Mutations in a nanobody directed at a Flavobacteriaceae monooxygenase

The target is an antibiotic biosynthesis monooxygenase from Flavobacteriaceae, or possibly one domain of it. The binding site spans the end of a helix, neighbouring strands and the loops around them.

Target sequence: METNCEVILKSEVKNSMVNNLMNFLDENLPNVRGFKGCLSVKILFNKETNEMVFYEEWISKNHHTDYIAFISNNGIMAKLAAFLTKAPEINYYHKLAI

Starting binder, a 122-residue nanobody: EVQVVESGGGLVQPGGSLRLSCAASGFSFSTNIVVVGWYRQAPGNQHERVAIITYGGDTLYPDSVKGRFTISRDNAKNTGYLQMNSLKSEDTAVYYCATRPLLSKRGEYDYWGQGTQVTVSS

Folding the sequences together gives this model.
Amino acid sequence: METNCEVILKSEVKNSMVNNLMNFLDENLPNVRGFKGCLSVKILFNKETNEMVFYEEWISKNHHTDYIAFISNNGIMAKLAAFLTKAPEINYYHKLAI
Amino acid sequence: EVQVVESGGGLVQPGGSLRLSCAASGFSFSTNIVVVGWYRQAPGNQHERVAIITYGGDTLYPDSVKGRFTISRDNAKNTGYLQMNSLKSEDTAVYYCATRPLLSKRGEYDYWGQGTQVTVSS
């Protein structure tokens, strides 16, 4: 098993705010991609449901929870939450070697 | 055009050391967020990742090489490195460097070199 941490962050975007969120992400994604321990950030969107999924890879779960704490403390999480209908769901996985 | 070129392979006795280099062009380690990985493939086997380093310098190694291999990078030279110490016959393989610029307009892609042969033989 490759031992790095896979992260799925699921969010539902307020219908009127998709373009505004895209602008916010364009500005802020370099910060997550450059954060200590980040290996990959891929973003998926379902136009039918307004679900946006961040599929991320990190050195460890602790590196990702450190990032979440960082953006919670500096106000970026609150800004992100303003685009969403409810709190995002974050789940952690390991990639299977199959 | 993006190019990745590995060098530094060769024949070495068990217990010896080699230092591999991974020179990239077509994008900048200094202005992009780049992840560098080293992989190896022995005949009949699939690729095995032996080291990976994030933009911020965090590293991960499998147990098979942990403590013997060290990945590093020099962003000013657009180059990654793999220091291999205490080499064993089972380390014999073609070693590949993969570079992953995260801020590419094409999205995330691994750019691979053609490989450099490492042979550990008495």

Residues are numbered sequentially along each chain, not by an antibody scheme. All structures and changes in binding come from computation, not experiment.

In the starting complex, binder I33 in CDR1 and L102 and L103 in CDR3 lie against the target helix that carries P30 and R33. Binder V35, I52 and T54 gather around target L39, while binder R100 and E108 hydrogen-bond to the same strand. In CDR2, binder D58 meets the target loop at K36 and G37. Each design is made from, and compared with, the best one so far, called the baseline.

Mutating I to L at position 33 is predicted to strengthen binding. Isoleucine contacts target P30, R33 and G34, whereas leucine keeps only R33, and binder L102 newly reaches target L39. The benefit may therefore lie in how the neighbouring CDR3 settles. This design becomes the baseline.

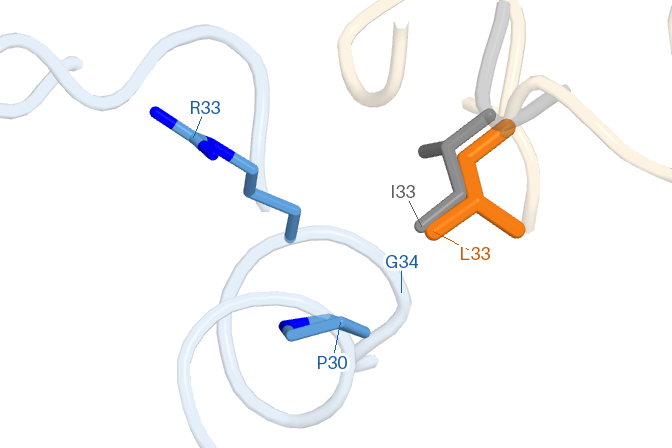
I to L at position 33 beside target P30, R33 and G34, with the old side chain gray, the new one orange and target residues blue. Here and below, any dashes link polar atoms that lie close in one sampled model; the text follows the consensus of the predictions, so the two can differ.

With D to F at position 58, the design is expected to be a far weaker binder than the baseline. The aspartate forms a salt bridge with target K36, hydrogen-bonds to target H63 and the G37 backbone, and rests against target I59. The variant cannot be placed reliably, suggesting that a large aromatic ring fits this polar spot poorly.

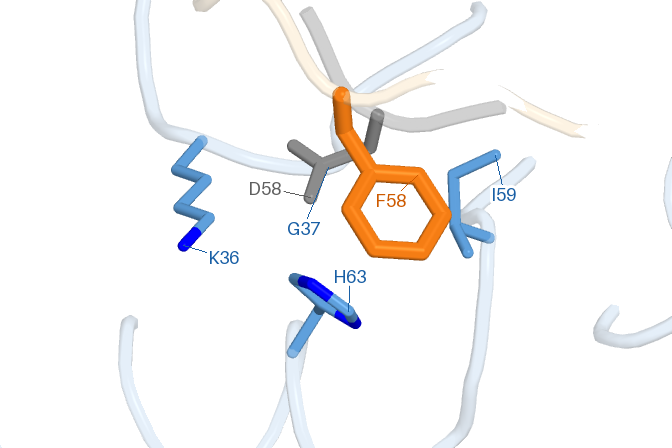
D to F at position 58, with target K36, G37, I59 and H63.

When V to L is applied at position 35, modelled binding weakens. Both side chains touch target L39, but binder I52 and T54 lose their hold on it, and T54 also leaves target G37. The longer leucine probably keeps CDR2 from closing in, and valine stays.

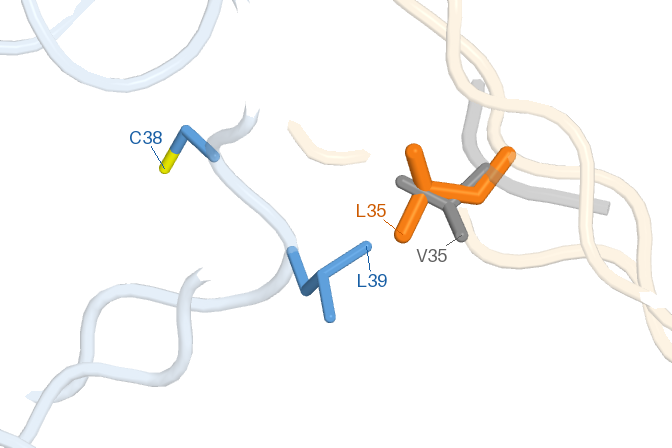
V to L at position 35, with target C38 and L39.

Following G to E at position 56, D to E at position 58 and L to A at position 103, the predicted complex is far less stable. In the baseline, binder G56 grazes target K36, binder D58 pairs with that lysine, and binder L103 covers target P30. No dependable structure emerges, and the loss cannot be assigned to one mutation.

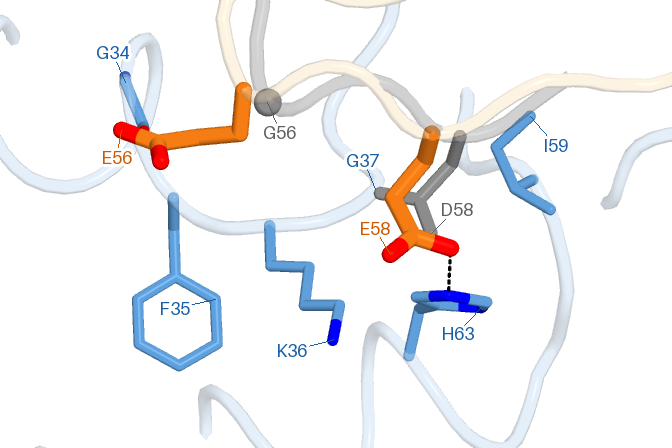
D to E at position 58 and G to E at position 56, with target K36, G37, I59 and H63.

With T to S at position 54, Y to A at position 55 and D to N at position 58, the computed interaction is strongly disfavoured. The binder shifts, and its S54 keeps target G37 but loses L39 and I59. Binder A55 lacks the tyrosine's light touch on target G34. Binder N58 still bonds to the target G37 backbone, but without the links to target K36 and H63. Any of these losses could contribute.

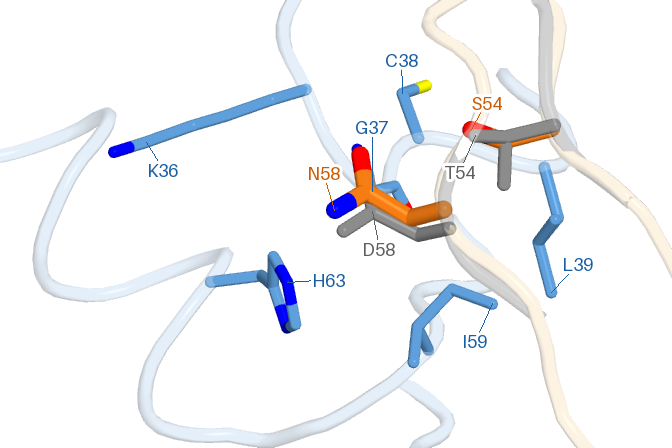
D to N at position 58 and T to S at position 54, with target K36, G37, L39 and I59.

Introduced into CDR3, L to N at position 102 severely compromises predicted affinity. The leucine lies against target R33, C38 and L39, and its backbone hydrogen-bonds to that arginine. With asparagine the binding mode is uncertain, plausibly because a polar amide cannot replace this nonpolar packing.

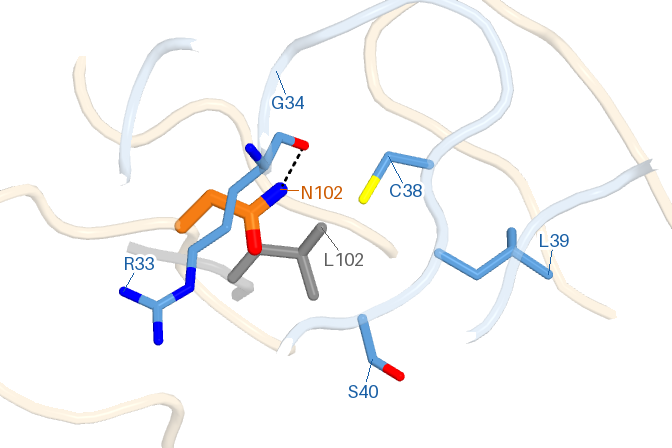
L to N at position 102, with target R33, C38 and L39.

Combining G to L at position 56, T to I at position 59 and L to E at position 103 greatly weakens predicted binding. Binder G56 and T59 only brush target K36 and I59, respectively, while binder L103 sits on target P30. The variant has no reliable placement, so the cause remains unresolved.

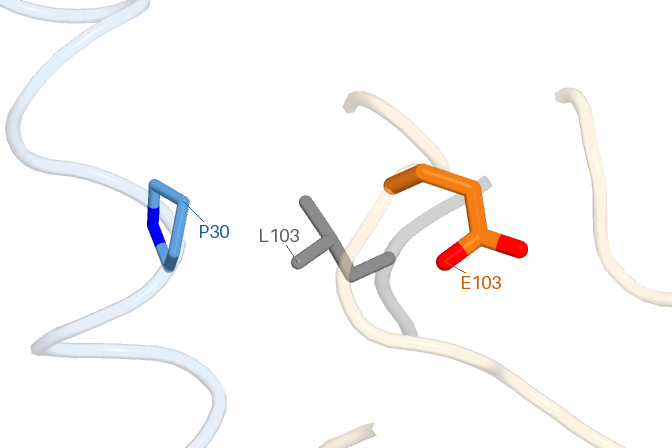
L to E at position 103, with target P30.

The design with L to Y at position 33, R to H at position 100 and E to M at position 108 is predicted to be much the weaker binder. Binder L33 contacts target R33, binder R100 bonds to the target L39 backbone and pairs with target E57, and binder E108 bonds to target S40 and the V41 backbone. Disrupting the polar links may be why no clear complex forms, but the bulky tyrosine could also contribute.

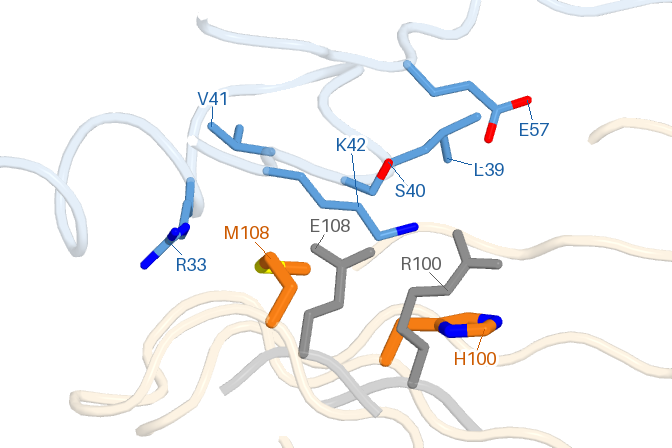
E to M at position 108 and R to H at position 100, with target L39, S40, V41 and E57.

When T to D at position 54, D to G at position 58 and L to N at position 103 are applied, binding is expected to strengthen greatly. Binder D54 gives up the threonine's packing on target L39 and I59, but meets target K36 and takes over the G37 backbone hydrogen bond from binder D58. Binder G58 and N103 only skim the surface, and binder L102 gains target S40. The salt bridge to target K36 thus appears dispensable here. No mutation can be credited alone, and all three join L33 in the new baseline.

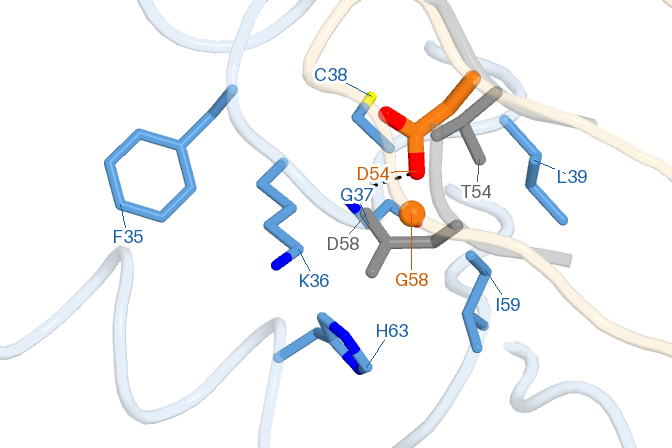
T to D at position 54 and D to G at position 58, with target K36, G37, L39 and I59.

Following V to K at position 35, G to W at position 56 and R to N at position 100, the modelled complex is much less stable and its arrangement is uncertain. The mutations put a charge where valine meets target L39, add bulk near target G34 and K36, and remove the partner of target E57. Each could be harmful.

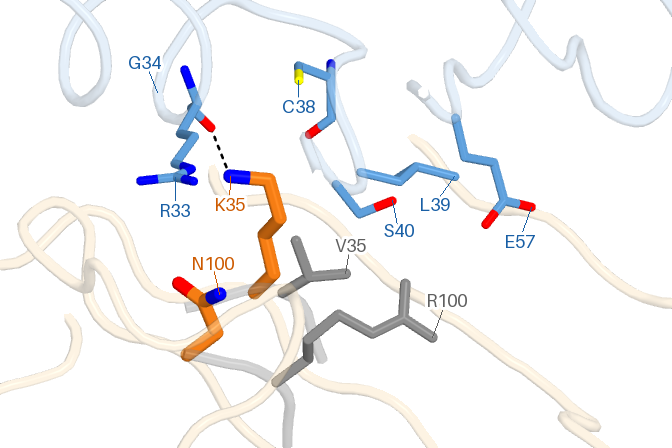
V to K at position 35 and R to N at position 100, with target L39, S40 and E57.

With T to P at position 59, interaction is predicted to be strongly disfavoured, with no dependable placement. The threonine's faint contact with target I59 does not explain this. Proline may instead distort the CDR2 backbone.

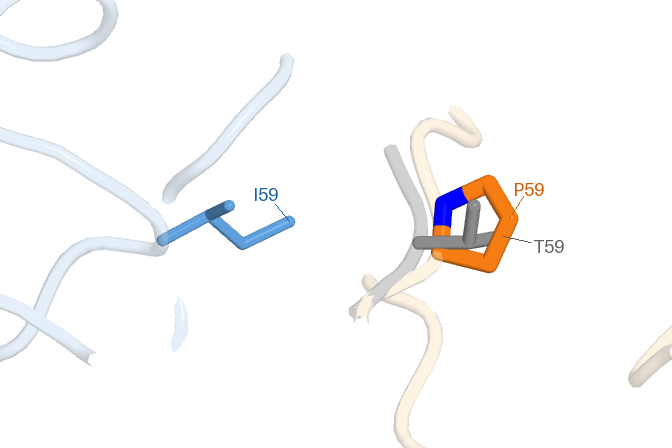
T to P at position 59, laid onto the earlier design's pose, with target I59.

Introduced alone, R to V at position 100 gives a much lower computed affinity and no well-defined complex. A short nonpolar side chain can reproduce neither the arginine's hydrogen bond to the target L39 backbone nor its salt bridge with target E57, which likely accounts for the loss.

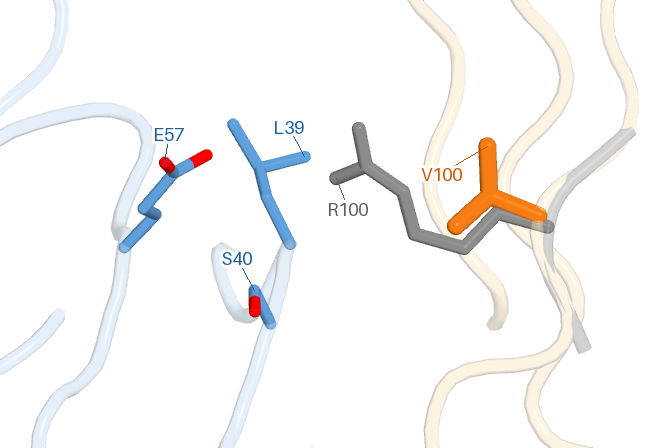
R to V at position 100, laid onto the earlier design's pose, with target L39, S40 and E57.

Mutating L to V at position 102 sharply weakens modelled binding. Leucine spans target R33, C38, L39 and S40, whereas the valine variant cannot be positioned with confidence. Since asparagine also fares badly, the site seems to need leucine's reach and shape, and hydrophobicity alone is not enough.

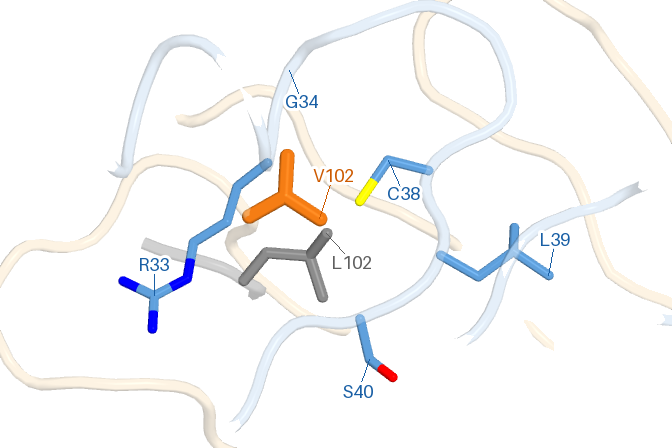
L to V at position 102, with target R33, C38, L39 and S40.

Versus the baseline, the design with N to T at position 103 is expected to be a far weaker binder. Asparagine grazes target P30 and R33, and threonine only R33. Elsewhere, binder L102 loses target C38 and S40, and binder L60 loses target N4. The β-branched threonine may act indirectly by reshaping CDR3.

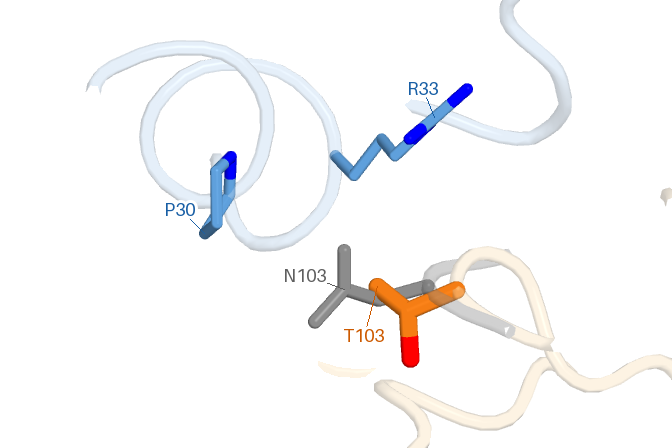
N to T at position 103, with target P30 and R33.

When L to I is applied at position 60, predicted binding persists about unchanged. This CDR2 residue keeps target I59 but loses N4. Binder I52 also leaves target L39, perhaps offset by a new hydrogen bond from binder N103 to target R33. The baseline keeps leucine.

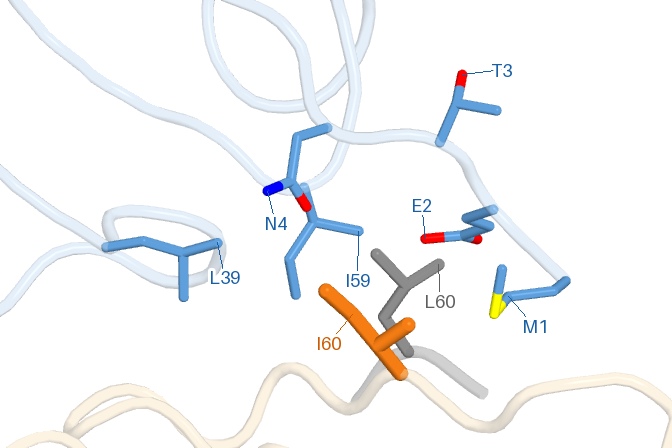
L to I at position 60, with target N4, L39 and I59.

Following L to G at position 33, the computed complex is far less stable and has no trustworthy geometry. Glycine removes the side chain that rests on target P30 and R33, and it may also loosen CDR1.

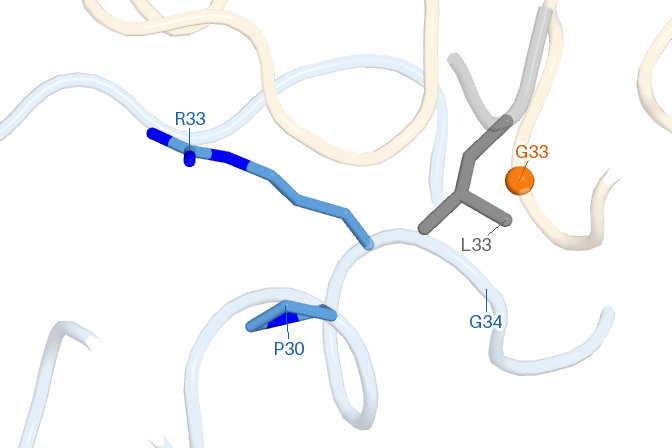
L to G at position 33, with target P30, R33 and G34.

With D to S at position 54, the modelled interaction is favoured, and the mutation is kept. Serine loses contact with target K36 but preserves the packing and backbone hydrogen bond at target G37. A small neutral group may suit this loop, although the contacts do not clearly explain the gain. The earlier loss with S54 probably reflects the different residues around it, including binder A55 and N58.

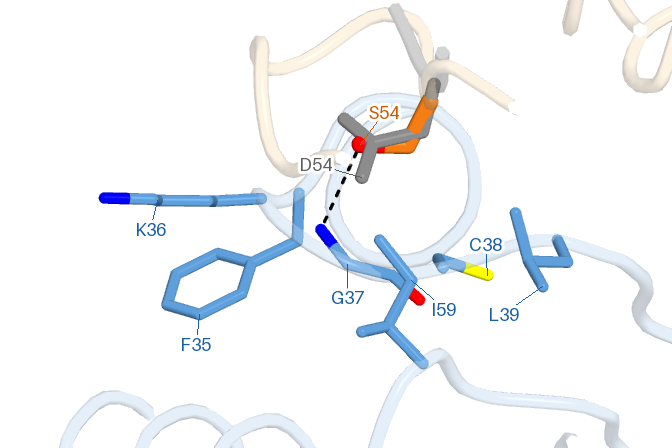
D to S at position 54, with target K36 and G37.

This last design is the best overall and is predicted to bind far better than the start, with a confidently modelled interface. It carries I to L at position 33, T to S at position 54, D to G at position 58 and L to N at position 103.

Final sequence: EVQVVESGGGLVQPGGSLRLSCAASGFSFSTNLVVVGWYRQAPGNQHERVAIISYGGGTLYPDSVKGRFTISRDNAKNTGYLQMNSLKSEDTAVYYCATRPLNSKRGEYDYWGQGTQVTVSS

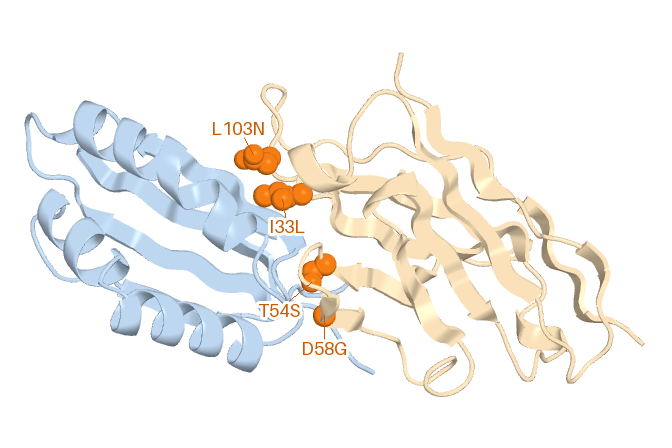
The final complex, with the target pale blue, the binder pale orange and side chains that differ from the start as orange spheres.

The predictions favour a binder that surrounds target L39 with well-fitted nonpolar side chains, namely V35, I52 and L102, and covers the target helix with leucine at position 33. They also favour hydrogen bonds to exposed target backbone: a small polar residue at position 54 for target G37, and arginine at position 100 for target L39. Binder E108 adds bonds to target S40 and V41, though it is never tested alone. Binder G58 and N103 work in combination with the change at position 54, and in the final model the asparagine bonds to target R33.

The predictions disfavour a larger residue at position 35, a shorter or polar one at 102, glycine at 33, valine at 100, an aromatic ring at 58, proline at 59 and threonine at 103. Every design that replaces binder G56 also fares badly, but always alongside other mutations, so the case for keeping that glycine is less certain.